Engineer: The target is ribosomal RNA large subunit methyltransferase H from an unclassified Ferrovum.

Target sequence: MPNWVTLVQEEYLSRLPKDFSVELIEIKPEVRTSGRTTEQILENEAKRITQSLKKDHLTVVLDERGRSISTMQLASLIKDEEELGRSIDFIIGSADGLHHSIKQLANLTITLSPFTLPHGMVRAILCEQLYRSYTILQGHPYHRE

Starting binder: GPLPGESPLERLFRYYREYQELLAAGLRSGAARRRAAELYRQIDDPESAGYIVIFRPPPPGSEEWRRIRARQ

Predicted structure:
């Protein structure tokens, strides 16, 4: 039976129109072996992340120590970047985080919560917030405040 | 299970709150420990915890973006 994180992702992403779908890219983590340091593991993951990123996209990292962003600010960010002709790559690292090189190449580092959340909840929250951003921009009554 | 009118995200936060309450109470019984383990599996899936995820909104110029911009 799928866990609630997967159910939340499916629920919100499937509500988007086919011509307005959010692409979800999952990147397999490096194998955690006793002979490798966290730095080595994260660096190898960073290489695979970089291969999936789009150079002409705004790169946004989600990290608990990032700048706090409101629902309306997230919707505005997405709208403003589209007006500039640019899409966004939102990155959520593994439970072990992201290599510093990914954070350095990021244009923004944000947080959706002022407190530490389990990694899966961050994914679920972002999915809901991306759908909510769409409804704000479209004027759909899903977002009422 | 879900409550009437509860969104999937509201459910996850409710499970998270219950989990934190059980931890604060000290997990004193087998029932409490079993419930906490169940809740943890629901709020932080071990399989997904290892994945790095990129969410990519649709590119500029889609038909829906044009409708949104026309409304602005």
């Amino acid at each position: 039976m799928p866990n609630w994180v997967t159910l939340v992702q499916e629920e919100y992403l499937s509500r988007l129109p086919k011509d307005f779908s959010v692409e979800l890219i999952e990147i397999k983590p490096e194998v955690r072996t006793s002979g490798r340091t966290t730095e080595q593991i994260l660096e190898n993951e960073a290489k695979r992340i970089t291969q999936s990123l789009k150079k002409d996209h705004l790169t946004v990292v989600l990290d608990e120590r990032g700048r706090s962003i409101s629902t309306m600010q997230l919707a505005s960010l997405i709208k403003d970047e589209e007006e500039l002709g640019r899409s966004i790559d939102f990155i959520i690292g593994s439970a072990d985080g992201l290599h510093h090189s990914i954070k350095q190449l990021a244009n923004l580092t944000i947080t959706l919560s002022p407190f530490t959340l389990p990694h899966g909840m961050v994914r679920a929250i972002l999915c809901e917030q991306l759908y909510r951003s769409y409804t704000i921009l479209q004027g759909h009554p899903y977002h009422r405040e | 299970g879900p409550l009437p009118g509860e969104s999937p995200l509201e459910r996850l936060f409710r499970y998270y709150r219950e989990y934190q309450e059980l931890l604060a109470a000290g997990l004193r019984s087998g029932a409490a420990r079993r419930r906490a383990a169940e809740l943890y599996r629901q709020i932080d899936d071990p399989e997904s915890a290892g994945y790095i995820v990129i969410f990519r909104p649709p590119p500029p110029g889609s038909e829906e973006w044009r409708r949104i911009r026309a409304r602005q």

Analyst: All the structures and binding outcomes here are computed predictions, and none is a laboratory measurement.

Engineer: What's the likely effect of the first trial, p.Phe13Pro + p.Asp44Arg in the binder?

Analyst: Likely a loss in binding. Phe13 packs against target Met121 and Ile125, while Asp44 hydrogen-bonds to the backbone of target Gly120. The variant can't be placed reliably, so its contacts are unknown. Proline may disrupt the first helix, but either mutation could be responsible.

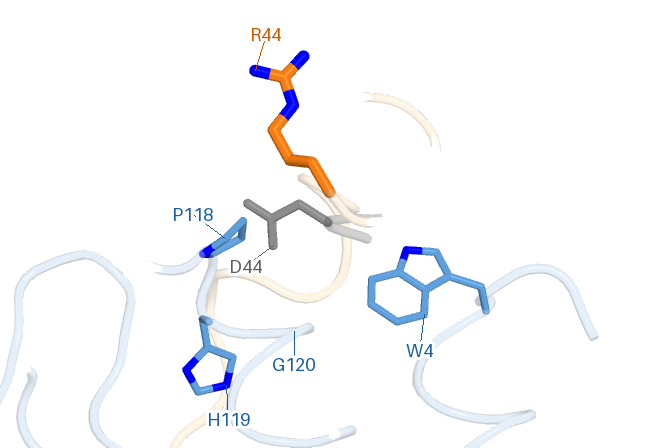
The p.Asp44Arg site near target Trp4, Pro118 and Gly120, with the old side chain gray, the new one orange and target residues blue. Dashes in these pictures mark polar contacts in a single prediction; only those that persist from model to model count as bonds in the text.

Engineer: Is the p.Leu12Asn + p.Val53Ile variant predicted to bind more strongly?

Analyst: No, it appears to bind more weakly, again with no dependable pose. Leu12 grazes a hydrophobic target patch around Val5 and Met121, which may suit asparagine poorly. Val53 lies on a strand against target Leu24 and Arg123. The two effects can't be separated.

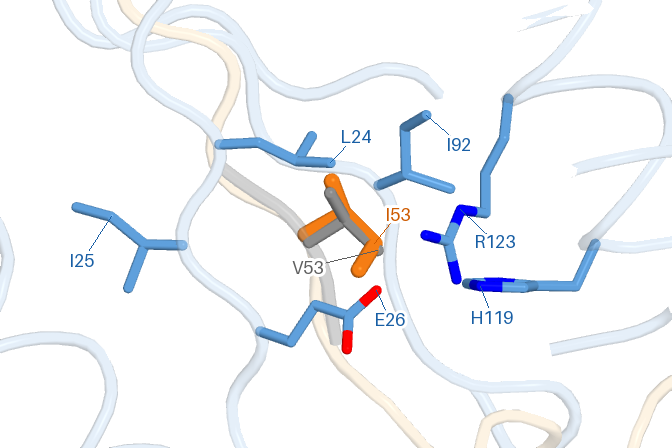
The p.Val53Ile site with target Leu24, Ile92 and Arg123.

Engineer: Would you expect p.Ser62Glu to help the binder engage the target?

Analyst: No, engagement seems unaffected. Both side chains only brush target Asp19, so this loop position probably matters little. The starting binder remains the working design.

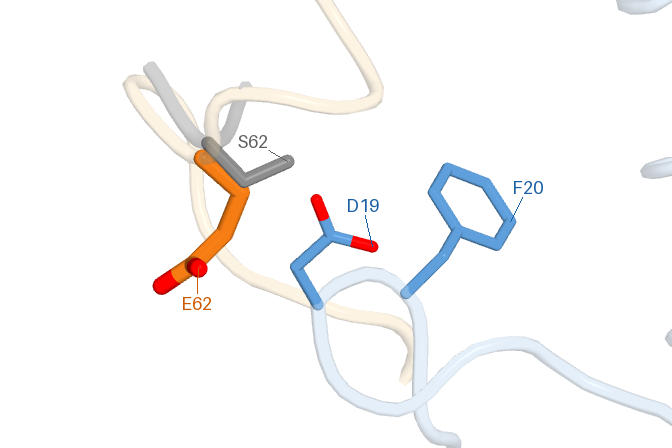
The p.Ser62Glu site beside target Asp19 and Phe20.

Engineer: What's the likely effect of p.Tyr51Lys?

Analyst: Likely a large gain in binding, and this becomes the working design. In the loop before the strand, tyrosine lies against target Glu26, Ile27 and Lys28. Lysine contacts target Arg123 and forms a salt bridge with Glu26, though that needn't be the cause. A flexible polar side chain may simply suit this charged surface better than a ring.

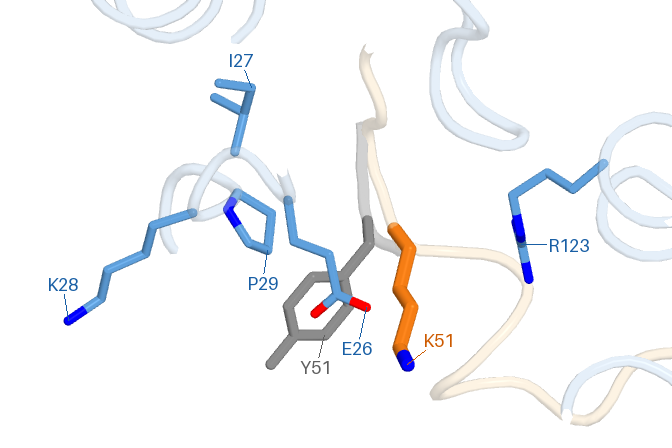
The p.Tyr51Lys site with target Glu26, Lys28 and Arg123.

Engineer: Is p.Ile68Leu predicted to strengthen binding?

Analyst: No, it appears to weaken it. In the binder's last helix, isoleucine packs against target Phe20, Tyr134 and Leu137. Leucine keeps Leu137 and reaches Gln138 but leaves both aromatic rings, suggesting that shape matters in this pose.

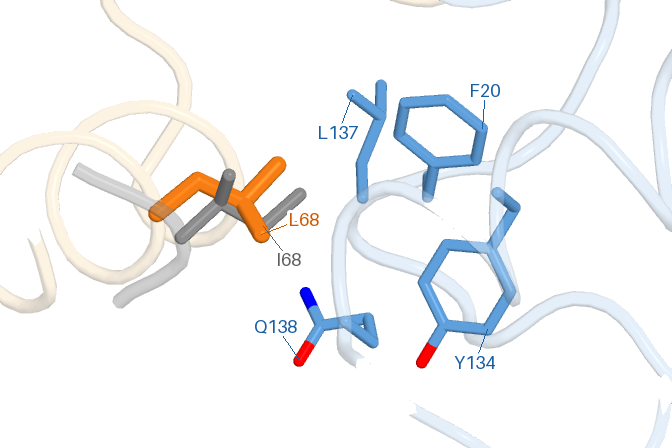
The p.Ile68Leu site with target Phe20, Tyr134 and Leu137.

Engineer: Would you expect p.Arg56Phe to help?

Analyst: No, it should hinder engagement. On the strand, arginine forms salt bridges with target Glu23 and Asp89. The pose shifts, and phenylalanine sits against target Val22, Ile78 and Leu130. That hydrophobic packing apparently doesn't repay the lost charge pairs, so Arg56 stays.

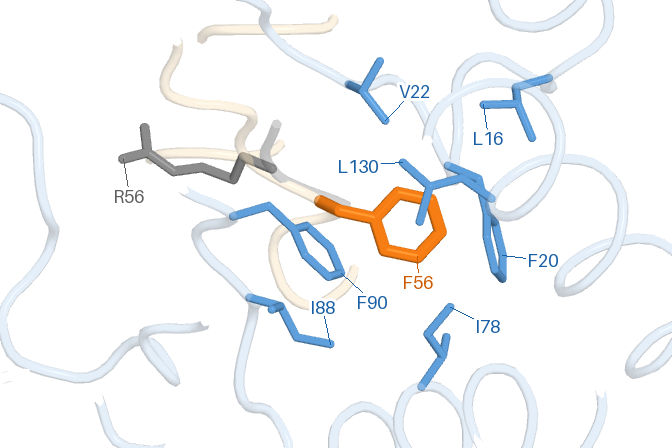
The p.Arg56Phe site with target Val22, Ile78 and Leu130.

Engineer: What's the likely effect of p.Val53Lys + p.Pro57Tyr?

Analyst: Likely a gain in binding, and both enter the working design. Lys53 keeps the backbone bond to target Ile92 and lies against Leu24, Glu26 and, despite the like charge, Arg123. Tyr57 packs on target Phe20, Val22 and Ile78. Unlike proline it has a backbone NH, and it pairs with target Ile88, plausibly extending the strand. This trial alone can't divide the credit.

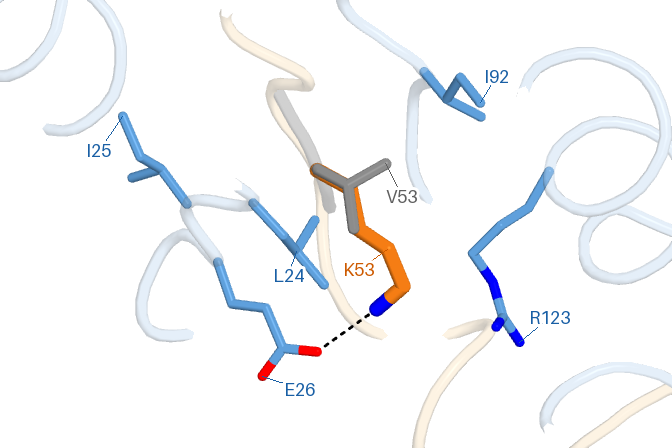
The p.Val53Lys site with target Leu24, Glu26 and Arg123.

Engineer: Is p.Pro8Ala + p.Gly50Ala + p.Ile68Met predicted to bind more strongly?

Analyst: No, it appears comparable, so none is kept. Position 8, in the first helix, trades target Trp4 and Tyr12 for Val8 and Glu11. Position 50 hardly meets the target either way. Ile68 now only skims target Ser21 and Glu23, and methionine only skims Glu82, so there may be little to lose.

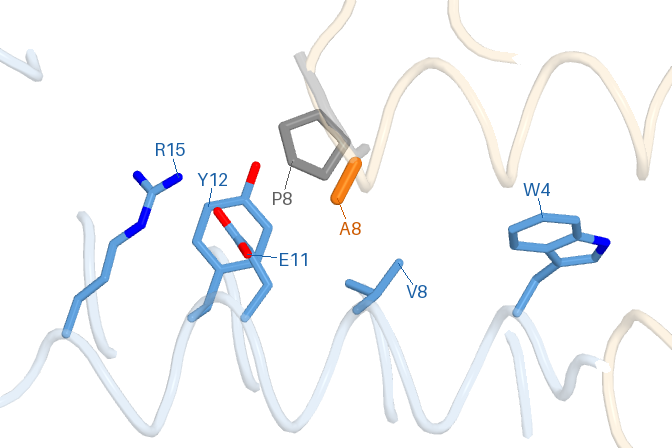
The p.Pro8Ala site with target Trp4, Val8, Glu11 and Tyr12.

Engineer: Should p.Gly50Arg + p.Pro60Arg help engagement?

Analyst: No, it seems unaffected. Arg50, like glycine, just grazes target Pro29 and Ser94. In the loop after the strand, Arg60 gives up proline's packing on target Glu82. Neither arginine finds a salt bridge, and neither is kept.

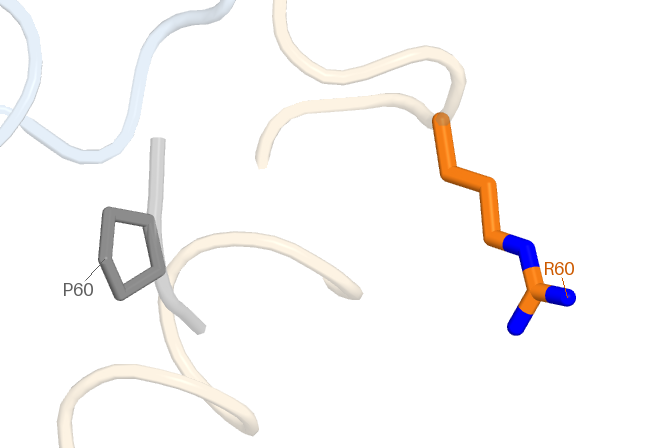
The p.Pro60Arg site, with the old binder laid onto the new pose and no target residue near enough to draw.

Engineer: What's the likely effect of p.Ile43Val + p.Tyr57Arg + p.Trp65Gln?

Analyst: Likely a gain in binding, and all three join the working design. Val43 keeps isoleucine's contact with target Met121. Arg57 retains target Val22, Ile78 and the Ile88 backbone pairing, adding a salt bridge to Glu82. Gln65, in the last helix, hydrogen-bonds to the backbone of target Asp19 and Ser21, where tryptophan reaches only Asp19. The added polar bonds may explain it, but no mutation is isolated.

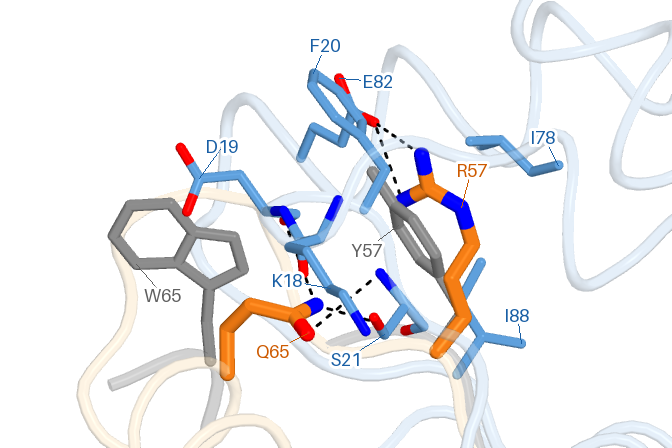
The p.Tyr57Arg and p.Trp65Gln sites with target Asp19, Ser21, Ile78 and Glu82.

Engineer: Is p.Ile52Ser predicted to bind more strongly?

Analyst: No, it appears to bind far more weakly. Just before the strand, isoleucine nestles among target Ile27, Glu45, Ile49, Gly93, Ser94 and Leu98. Serine keeps the backbone bond to Ile27 and adds a hydrogen bond to Ser94, but loses Glu45 and Leu98. It probably leaves a largely hydrophobic pocket underfilled.

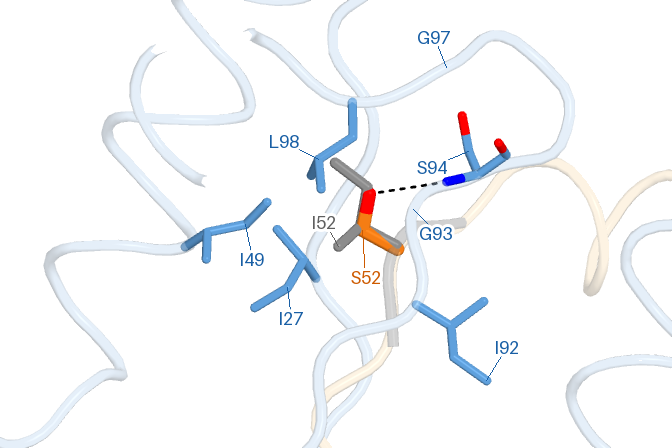
The p.Ile52Ser site with target Ile27, Ile49, Ser94 and Leu98.

Engineer: Would you expect p.Ile52Pro to help?

Analyst: No, it should greatly hinder engagement. Proline retains most of those contacts but also misses target Leu98. The pocket seems to need isoleucine's reach, and the ring may strain the backbone too.

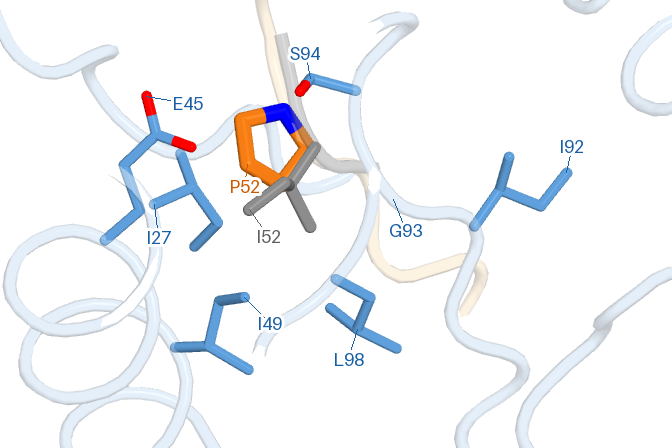
The p.Ile52Pro site with target Ile27, Ile49 and Leu98.

Engineer: What's the likely effect of p.Pro58Ser?

Analyst: Likely a loss in binding. Proline, just past the strand, hardly contacts target Ser21 and Ser87, whereas serine hydrogen-bonds to both. Those new bonds don't explain a loss. Proline's rigidity may help position its neighbors, since binder Arg57 loses target Ile78.

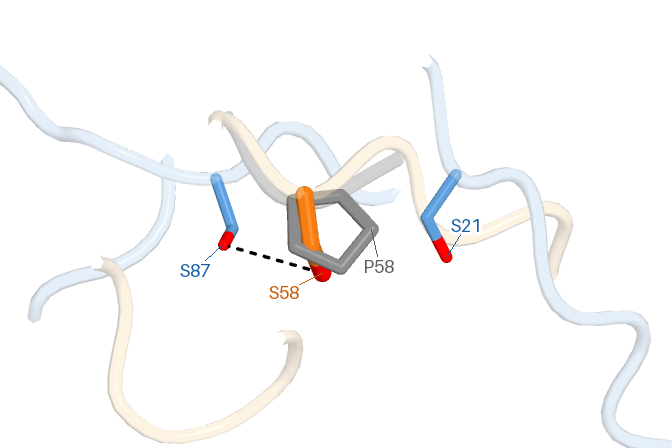
The p.Pro58Ser site with target Ser21 and Ser87.

Engineer: Is p.Lys53Glu + p.Phe55Met + p.Pro59Ile predicted to bind more strongly?

Analyst: No, it appears far weaker. Glu53 gains a salt bridge with target Arg123 but leaves Leu24 and Glu26. Met55 loses phenylalanine's contacts with target Gln9, Leu13 and Val22, while Ile59 stays beside target Gly85 and Arg86. Lost packing along the strand is a plausible cause, though the mutations can't be judged separately.

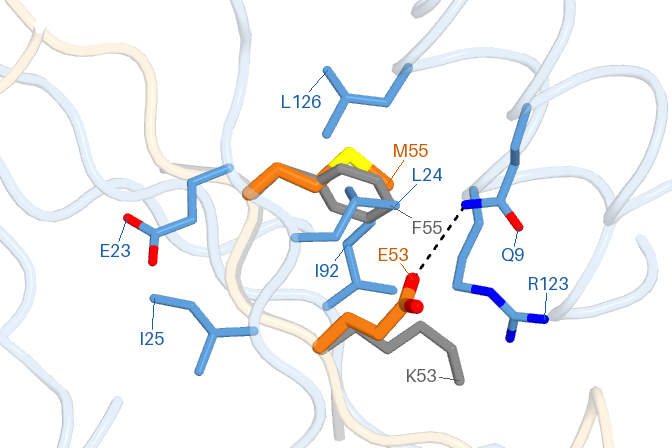
The p.Phe55Met and p.Lys53Glu sites with target Gln9, Leu24 and Arg123.

Engineer: Would you expect the reversion p.Lys53Val to help?

Analyst: No, it should strongly hinder engagement. Valine keeps target Leu24, Arg123 and the backbone bond to Ile92, but no longer contacts Glu26. This isolates Lys53 as important in the working design, perhaps because its long, positive side chain reaches that acidic residue.

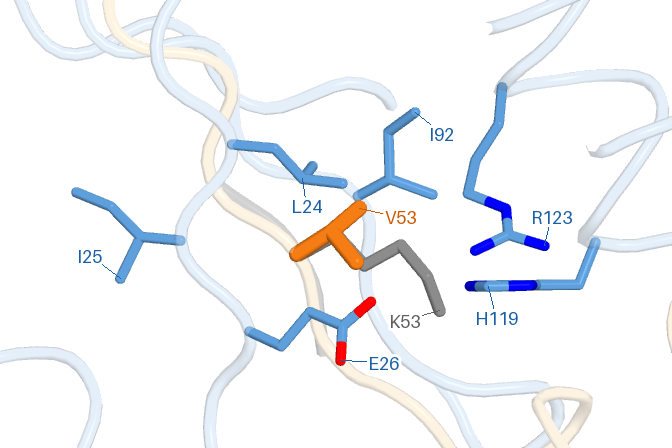
The p.Lys53Val site with target Leu24, Glu26, Ile92 and Arg123.

Engineer: What's the likely effect of p.Lys51Glu?

Analyst: Likely no real change, so lysine stays. The salt bridge with target Glu26 gives way to two neighboring negative charges at no evident cost. That suggests the earlier gain owes more to removing tyrosine than to pairing charges.

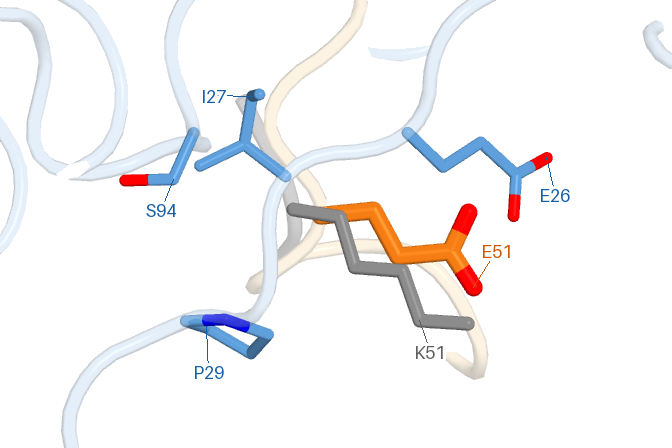
The p.Lys51Glu site with target Glu26 and Pro29.

Engineer: Is p.Phe13Leu + p.Tyr40Leu + p.Arg69Met predicted to bind more strongly?

Analyst: No, it appears weaker. Leu13 loses target Ile125 and only brushes Met121. Position 40 loses a faint contact with target Pro118. Met69 rests against target Lys18 and Asp19 but lacks arginine's salt bridge to Asp19. Any of these could contribute.

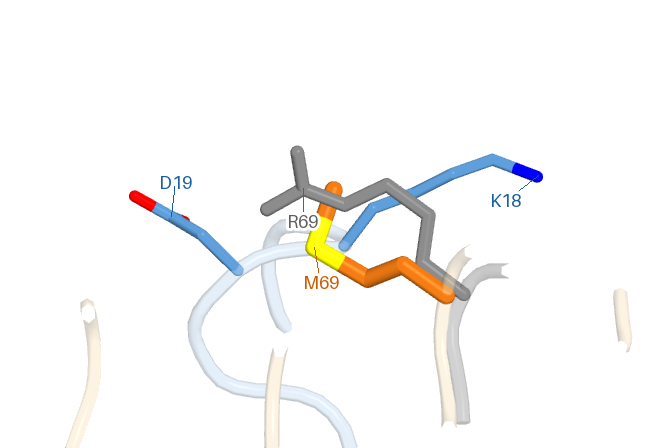
The p.Arg69Met site beside target Lys18 and Asp19.

Engineer: Should p.Ile52Ala + p.Arg57Leu help engagement?

Analyst: No, they should hinder it severely. Alanine, like serine, misses target Glu45 and Leu98. Leu57 packs on target Phe20, Ile78 and Phe90 but can't form the Glu82 salt bridge. The other mutations at 52 suggest the underfilled pocket could suffice, leaving leucine's share unknown.

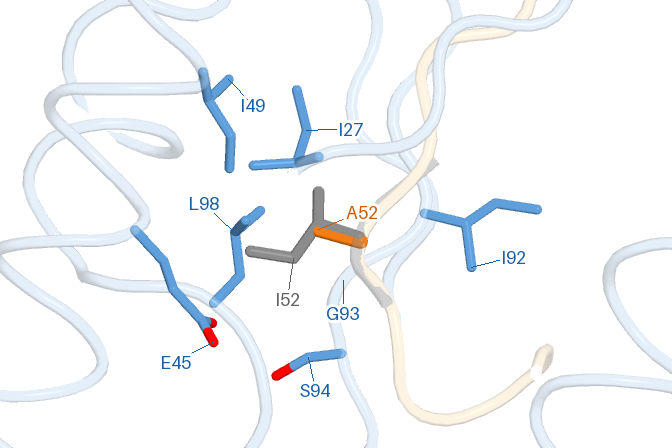
The p.Ile52Ala site with target Ile27, Glu45, Ile49 and Leu98.

Engineer: What's the likely effect of p.Tyr40Ile + p.Phe55Trp + p.Pro60Ala?

Analyst: Likely a loss in binding. Ile40 makes no lasting target contact, and Ala60 loses proline's packing on target Phe20 and Glu82. Trp55 meets the same target residues as phenylalanine, including Leu13, Leu24, Ile92 and Leu126. The larger ring may crowd them, but the contacts don't settle the cause.

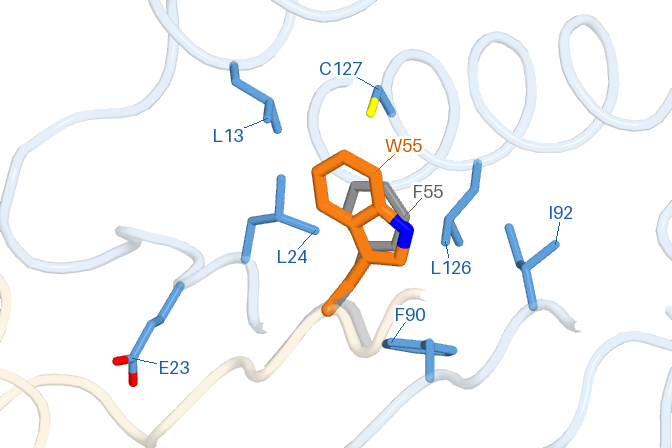
The p.Phe55Trp site with target Leu13, Leu24, Ile92 and Leu126.

Engineer: Which design comes out best overall?

Analyst: The working design, which carries p.Ile43Val + p.Tyr51Lys + p.Val53Lys + p.Pro57Arg + p.Trp65Gln relative to the start. It is predicted to bind far better, with a confidently modelled interface.

Final sequence: GPLPGESPLERLFRYYREYQELLAAGLRSGAARRRAAELYRQVDDPESAGKIKIFRRPPPGSEEQRRIRARQ

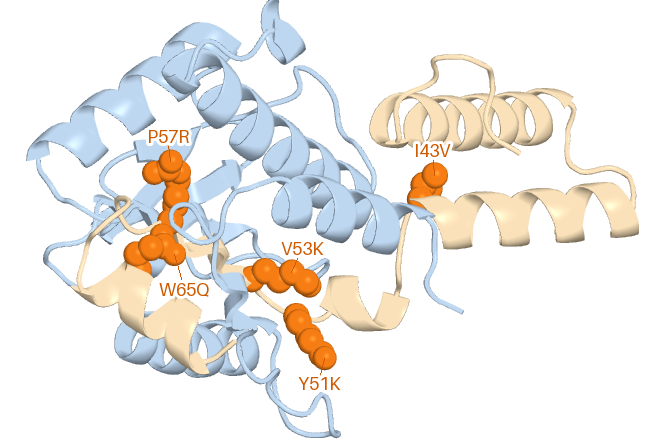
The whole final complex, with the target pale blue, the binder pale orange and side chains that differ from the start as orange spheres.

Engineer: What does this target want from a binder?

Analyst: The predictions favor an extended segment, binder residues 52 to 57, whose backbone pairs with the target's strands. Along it they favor isoleucine at 52 reaching target Leu98, lysine at 53 beside target Glu26, and arginine at 56 facing target Asp89. Phenylalanine at 55, in a hydrophobic pocket, and arginine at 57, by target Glu82, also look suitable, though both are only tested alongside other mutations.

The same caution applies to Phe13, which helps the first helix cover target Met121 and Ile125, and to the polar Gln65 and Arg69 near target Asp19. Position 51 accepts either lysine or glutamate, and proline is preferred to serine at 58.

The predictions argue against shortening Ile52, returning to tyrosine at 51 or valine at 53, and making Arg56 aromatic. An extra hydrogen bond or salt bridge isn't enough to expect tighter binding when it comes at the cost of packing.